# Antibody Fv designs against a Cellulomonas polyketide cyclase

The site on this Cellulomonas polyketide cyclase posed a problem of mixed chemistry. Long, positively charged arginines lay beside small hydrophobic side chains and exposed backbone, so a binder had to accommodate charge and cover nonpolar surface within one footprint.

Target sequence: MGRVTSIPIDAVVRSFPVDAATAWELVADLRNHERWIPLTRVSLDGPARVGARVTAVSGPFARRGFPGLADVMTIDRYDPPAGAEPGVATFTKTGHVLKGHASIVVVAAGPSSSRVFWSEDVYLAGPLPRRLTGALVSPFLGAMVRYALMRARQDARATDRLRNR

Starting antibody Fv: VH: EVQLVESGGDLVKPGGSLKLSCAASGFTFSNYAMSWVRQTPDKRLEWVATINEIGDDTYYPDSVKGRFTISRDNAKNTLYLQMSSLKSEDSAMYYCARLHYYNDTYFEYWGQGTLVTVSA VL: DIVMTQSPSSLTVTAGEKVTMSCTSSQSLANKKKTLNYLTWYQQKPGQPPKVLIYWASKRASGVPDRFTGSGSGTDFTLTISSVQAEDLAVYYCQNAYGNPRTFGGGTKLELK

All structures and binding outcomes here were generated by computational prediction, and none was measured. Residues are numbered sequentially along each chain, without an antibody numbering scheme.

In the starting model, the heavy chain faced target Arg14, Ser15 and Arg115 on the strands and Arg153 and Arg157 in helix. Its CDR-H3 also covered a hydrophobic patch formed by target Ile7, Val13, Val107 and Phe117. The light chain lay against target Ala84 and the Ala109 to Pro111 segment. This Fv was the first lead, and each design was built on and compared with the current lead.

## The light-chain rim and the strand face

For light-chain L36K, the predicted effect on binding was strongly unfavorable. Leu36 of CDR-L1 had rested against target Ala84, and the lysine did the same, so the contacts alone did not explain the loss. A positive charge may have been a poor match for a nonpolar spot on an arginine-rich target.

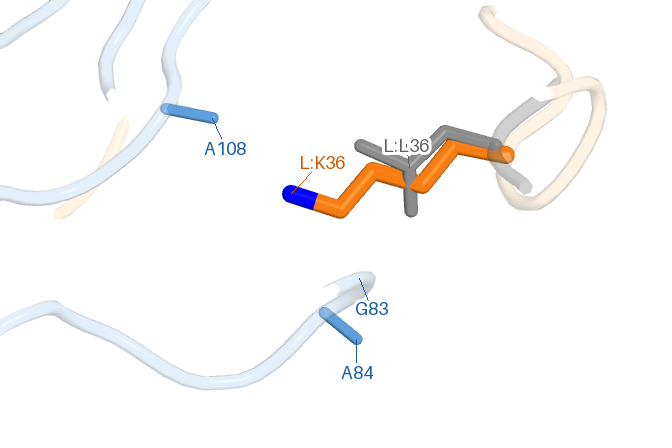
Light-chain L36K near target Gly83, Ala84 and Ala108, with the old side chain gray, the new one orange and target residues blue. Each close-up shows one of several predicted models, with close polar atoms joined by dashes; the description keeps to bonds found in a majority of the models.

With heavy-chain E53L + light-chain Y98W, the modelled interface was far worse than that of the current lead. Glu53 of CDR-H2 had packed against target Arg14 and Ser15, hydrogen-bonded to the Ser15 side chain and backbone, and formed a salt bridge with Arg115. Tyr98 of CDR-L3 had touched target Pro111. The variant could not be placed reliably on the target. Leucine can make none of the glutamate's polar bonds, a plausible cause, although the tryptophan may also have contributed.

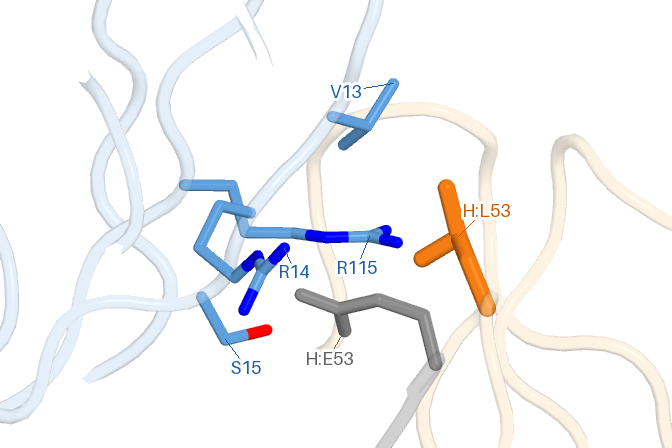
Heavy-chain E53L with target Val13, Arg14, Ser15 and Arg115.

Heavy-chain Y101E + light-chain Y38P was computed to be highly unfavorable for binding. Tyr101 of CDR-H3 had covered target Val13 and Phe117 while its backbone bonded to Arg115, and Tyr38 of CDR-L1 had lain across target Ala109, Gly110 and Pro111. No trustworthy complex emerged. A carboxylate suits a hydrophobic patch poorly, and proline both removes a broad ring and constrains a loop, so either could have been responsible.

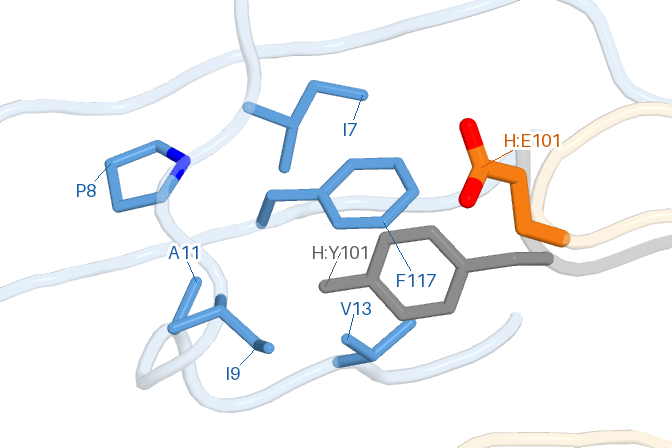
Heavy-chain Y101E with target Ile7, Val13, Phe117 and nearby residues.

## CDR-H1 and CDR-H3 at the hydrophobic patch

Once heavy-chain Y32N + Y102I was introduced, the predicted interaction strengthened. Tyr102 of CDR-H3 had contacted target Ile7 and Val107, and the isoleucine kept both while also reaching Phe117. In CDR-H1, Tyr32 had made no consistent contact, and the asparagine only grazed target Arg115. Light-chain Tyr38 gained a hydrogen bond to the backbone of target Gly110. A compact branched side chain may have fitted the patch better, but the two substitutions were not tested separately. This design became the current lead.

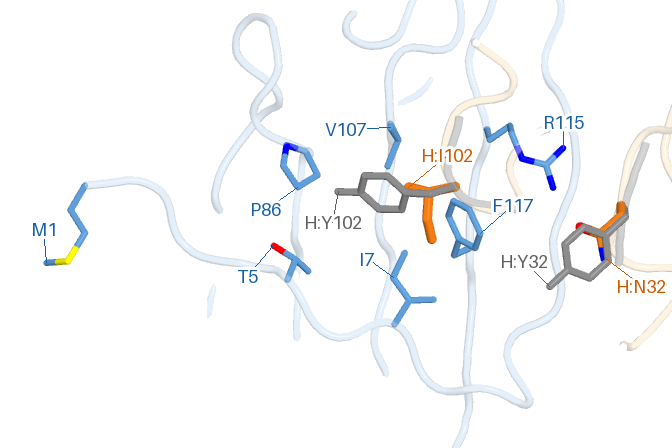
Heavy-chain Y102I and Y32N with target Ile7, Val107, Arg115, Phe117 and nearby residues.

Heavy-chain N32V + N103Y was expected to weaken binding. Valine at 32 brushed target Arg115 just as asparagine had. Asn103 of CDR-H3 had skimmed target Val107, Ala108, Ala109 and Arg115, whereas the tyrosine settled on Val107 alone. Firmer packing at one spot therefore did not yield a better design, and the contacts left the reason unclear.

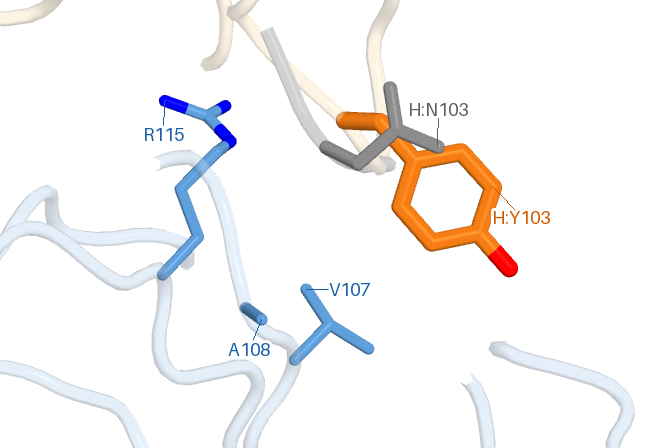
Heavy-chain N103Y with target Val107, Ala108 and Arg115.

## The arginines and Ser15

With heavy-chain E53D + I54D + D104W, recognition of the target was predicted to deteriorate sharply, and no bound arrangement was dependable. Aspartate kept the charge of Glu53 but shortened its reach toward target Ser15 and Arg115. Ile54 of CDR-H2 had packed against target Arg14, and Asp104 of CDR-H3 had packed and paired with Arg115. The shorter acid, the lost hydrophobic contact and the bulky tryptophan were all possible causes.

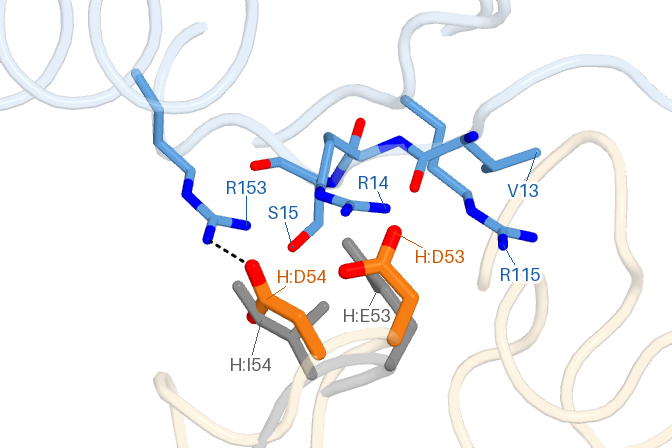
Heavy-chain E53D and I54D with target Val13, Arg14, Ser15, Arg115 and Arg153.

For heavy-chain A33N, the predicted effect on binding was about neutral. Ala33 of CDR-H1 had no persistent contact, while the asparagine hydrogen-bonded to target Ser15. Polar groups give up bonds to water when they pair, which may have cancelled the gain. The substitution was not kept at this stage.

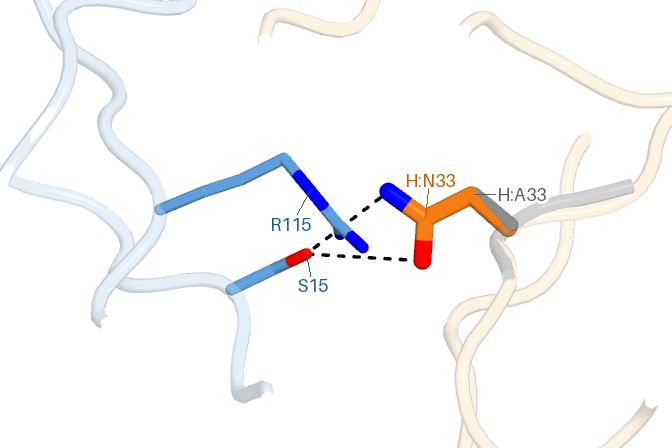
Heavy-chain A33N with target Ser15 and Arg115.

The modelled interface of heavy-chain N32Y + N52D + I102P was worse than that of the current lead. Tyrosine at 32 kept only a marginal contact with target Arg115. Asn52 of CDR-H2 had barely reached target Arg153, whereas the aspartate formed salt bridges with Arg14 and Arg153, and heavy-chain Glu53 and Asp56 also paired with Arg14. Proline at 102 retained target Ile7 and Phe117 but lost Val107, and its backbone bonded to Arg115 while that of heavy-chain Tyr101 no longer did. The added ion pairs apparently did not offset the changes at positions 32 and 102.

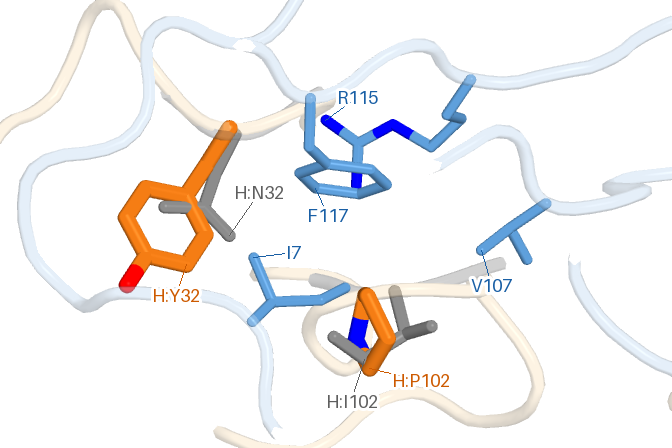
Heavy-chain I102P and N32Y with target Ile7, Val107, Arg115 and Phe117.

Heavy-chain D56G + Y101W + light-chain Y38F was computed to be unfavorable for binding. Glycine in CDR-H2 gave up the salt bridges from Asp56 to target Arg153 and Arg157. Tryptophan kept the contacts of Tyr101 and added target Ile7. Phenylalanine covered target Ala109 to Pro111 but lacked the hydroxyl for the bond to Gly110. The lost polar interactions may have outweighed the broader packing, so the tryptophan itself could not be judged.

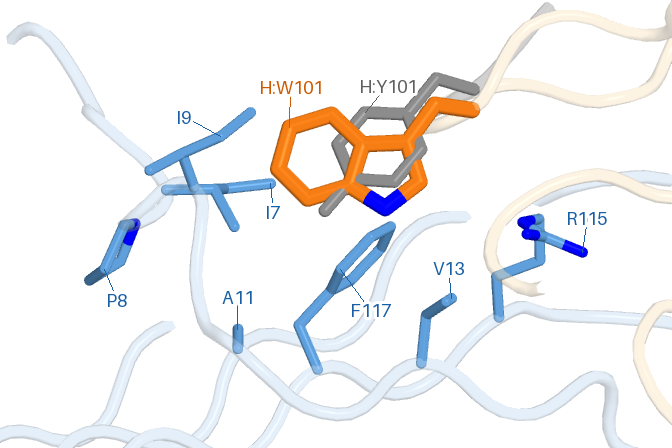
Heavy-chain Y101W with target Ile7, Val13, Arg115, Phe117 and nearby residues.

## Around Arg115 and the adjoining rim

Once heavy-chain N32K was introduced, the predicted interaction weakened greatly. The lysine lost the faint contact that asparagine had with target Arg115. Heavy-chain Asp104 shifted its packing from Arg115 to Ala109, and light-chain Tyr38 lost its bond to target Gly110. A positive charge near Arg115 may have unsettled the surrounding loops, which would explain how a position with so little direct contact could matter.

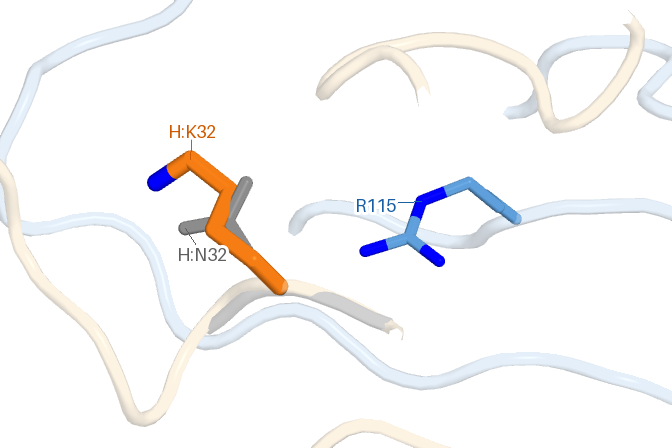
Heavy-chain N32K with target Arg115.

Heavy-chain E53V + I102F + light-chain Y38L was expected to weaken binding severely, and the model gave no convincing placement. Valine could not supply the bonds of Glu53 to target Ser15 and Arg115. Phenylalanine put a ring where Ile102 had fitted among target Ile7, Val107 and Phe117, and leucine removed the ring and hydroxyl that Tyr38 had presented to Gly110 and Pro111. Every design that replaced Glu53 lacked a reliable pose, though each carried other substitutions too.

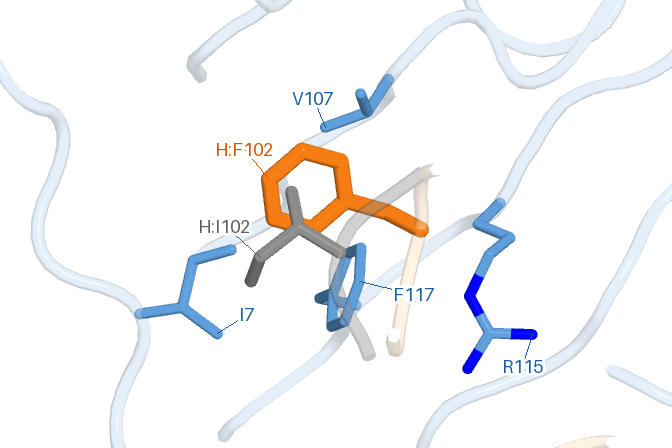
Heavy-chain I102F, laid onto the earlier design's pose, with target Ile7, Val107, Arg115 and Phe117.

With heavy-chain D104A, recognition of the target was predicted to improve. Asp104 had packed against target Arg115 and formed a salt bridge with it, while the alanine only lightly touched Arg115 and Ala109. The contacts did not explain the gain. Arg115 already had an acidic partner in heavy-chain Glu53, so stripping water from another carboxylate may have cost more than it returned. This design became the current lead.

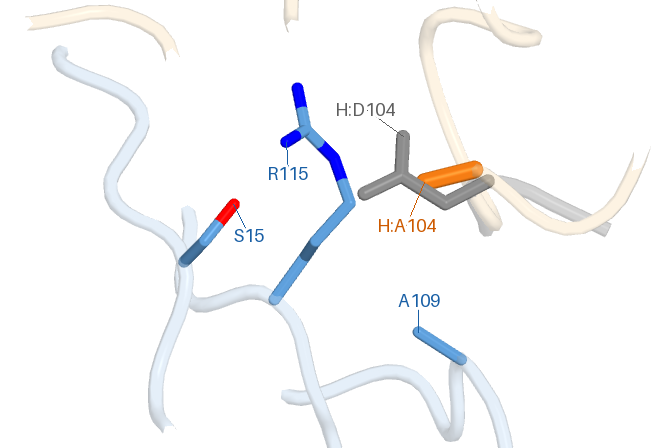
Heavy-chain D104A with target Ser15, Ala109 and Arg115.

For heavy-chain D56Y + light-chain L36I + Y98W, the predicted effect on binding was unfavorable. Tyrosine packed against target Arg153 in place of the Asp56 salt bridge. Isoleucine kept the contacts of Leu36 with target Gly83 and Ala84, and tryptophan stayed on Pro111 as Tyr98 had. Heavy-chain Ala104 gained packing with target Arg115, as did light-chain Thr35 with Gly83. The lost ion pair was the clearest suspect, consistent with the design containing D56G, though neither isolated it.

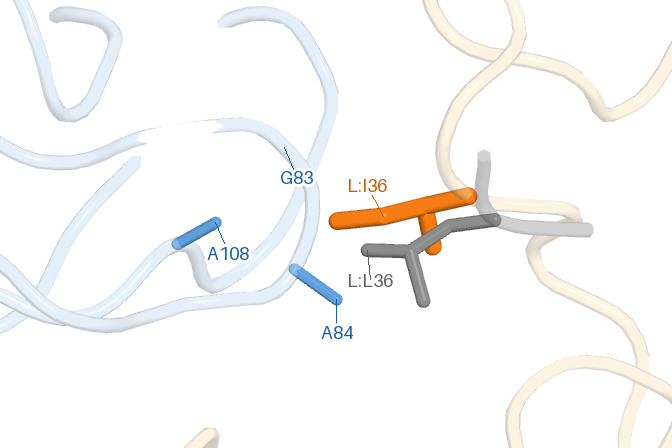
Light-chain L36I with target Gly83, Ala84 and Ala108.

The modelled interface of heavy-chain A33N + H100N + T105V was better than that of the current lead. Asparagine at 33 again bonded to target Ser15, where alanine had only grazed Arg115. In CDR-H3, His100 had brushed target Arg115, and its replacement made no lasting contact. Valine packed against target Ala109 as Thr105 had, with a methyl in place of the hydroxyl, plausibly a better match for alanine. A33N alone had been neutral on an earlier lead, so the gain may have come from the other substitutions or from the combination. All three were kept.

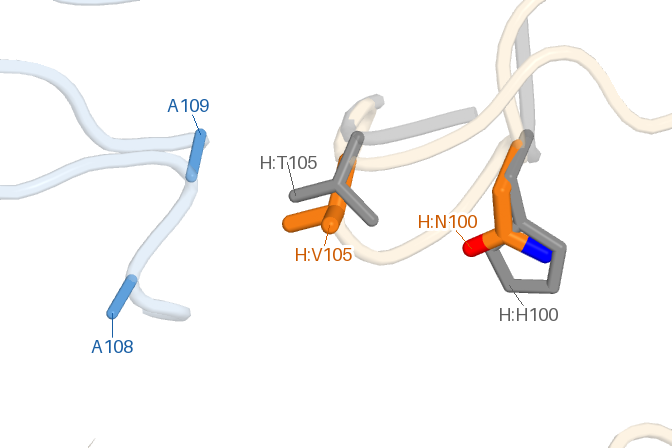
Heavy-chain T105V and H100N with target Ala108 and Ala109.

## The assembled interface

The best design overall carried heavy-chain Y32N + A33N + H100N + Y102I + D104A + T105V and the original light chain. It was predicted to bind far better than the starting Fv, with a confidently modelled interface.

Final antibody Fv: VH: EVQLVESGGDLVKPGGSLKLSCAASGFTFSNNNMSWVRQTPDKRLEWVATINEIGDDTYYPDSVKGRFTISRDNAKNTLYLQMSSLKSEDSAMYYCARLNYINAVYFEYWGQGTLVTVSA VL: DIVMTQSPSSLTVTAGEKVTMSCTSSQSLANKKKTLNYLTWYQQKPGQPPKVLIYWASKRASGVPDRFTGSGSGTDFTLTISSVQAEDLAVYYCQNAYGNPRTFGGGTKLELK

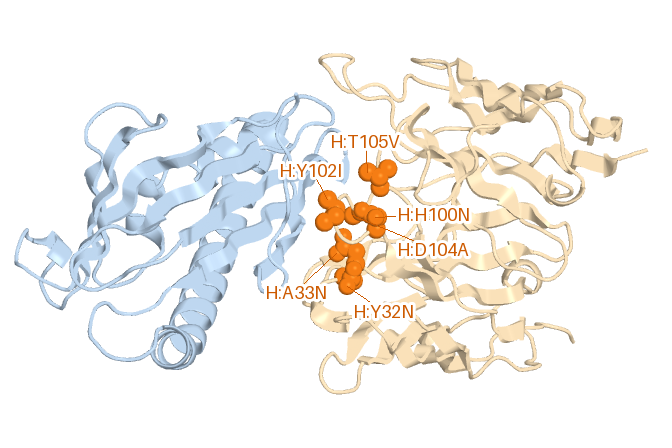
The whole final complex, with the target pale blue, the binder pale orange and side chains that differ from the start as orange spheres.

## What the target asks of a binder

On the polar side, the predictions favored keeping glutamate at heavy-chain 53 for target Ser15 and Arg115, isoleucine at 54 against Arg14, and aspartates at 56 and 57 toward Arg153 and Arg157. The backbones of heavy-chain Asn31 and Tyr101 also held Arg115. Near that arginine, small uncharged residues were preferred, namely alanine at heavy-chain 104 and asparagine at 32.

On the nonpolar side, they favored an aromatic ring at heavy-chain 101 over target Phe117, a branched aliphatic residue at 102 among Ile7, Val107 and Phe117, and valine at 105 against Ala109. The light chain did best with Leu36 on target Gly83 and Ala84, Tyr38 on Gly110 and Pro111, and Tyr98 on Pro111. Most of these preferences rested on combined substitutions and are provisional.

The clearest things to avoid were lysines at heavy-chain 32 and light-chain 36, each strongly unfavorable in the predictions on its own. Replacing heavy-chain Glu53 or Asp56 also looked risky. Despite the target's many arginines, the predictions favored a few well-placed acids beside close hydrophobic packing over making every possible salt bridge.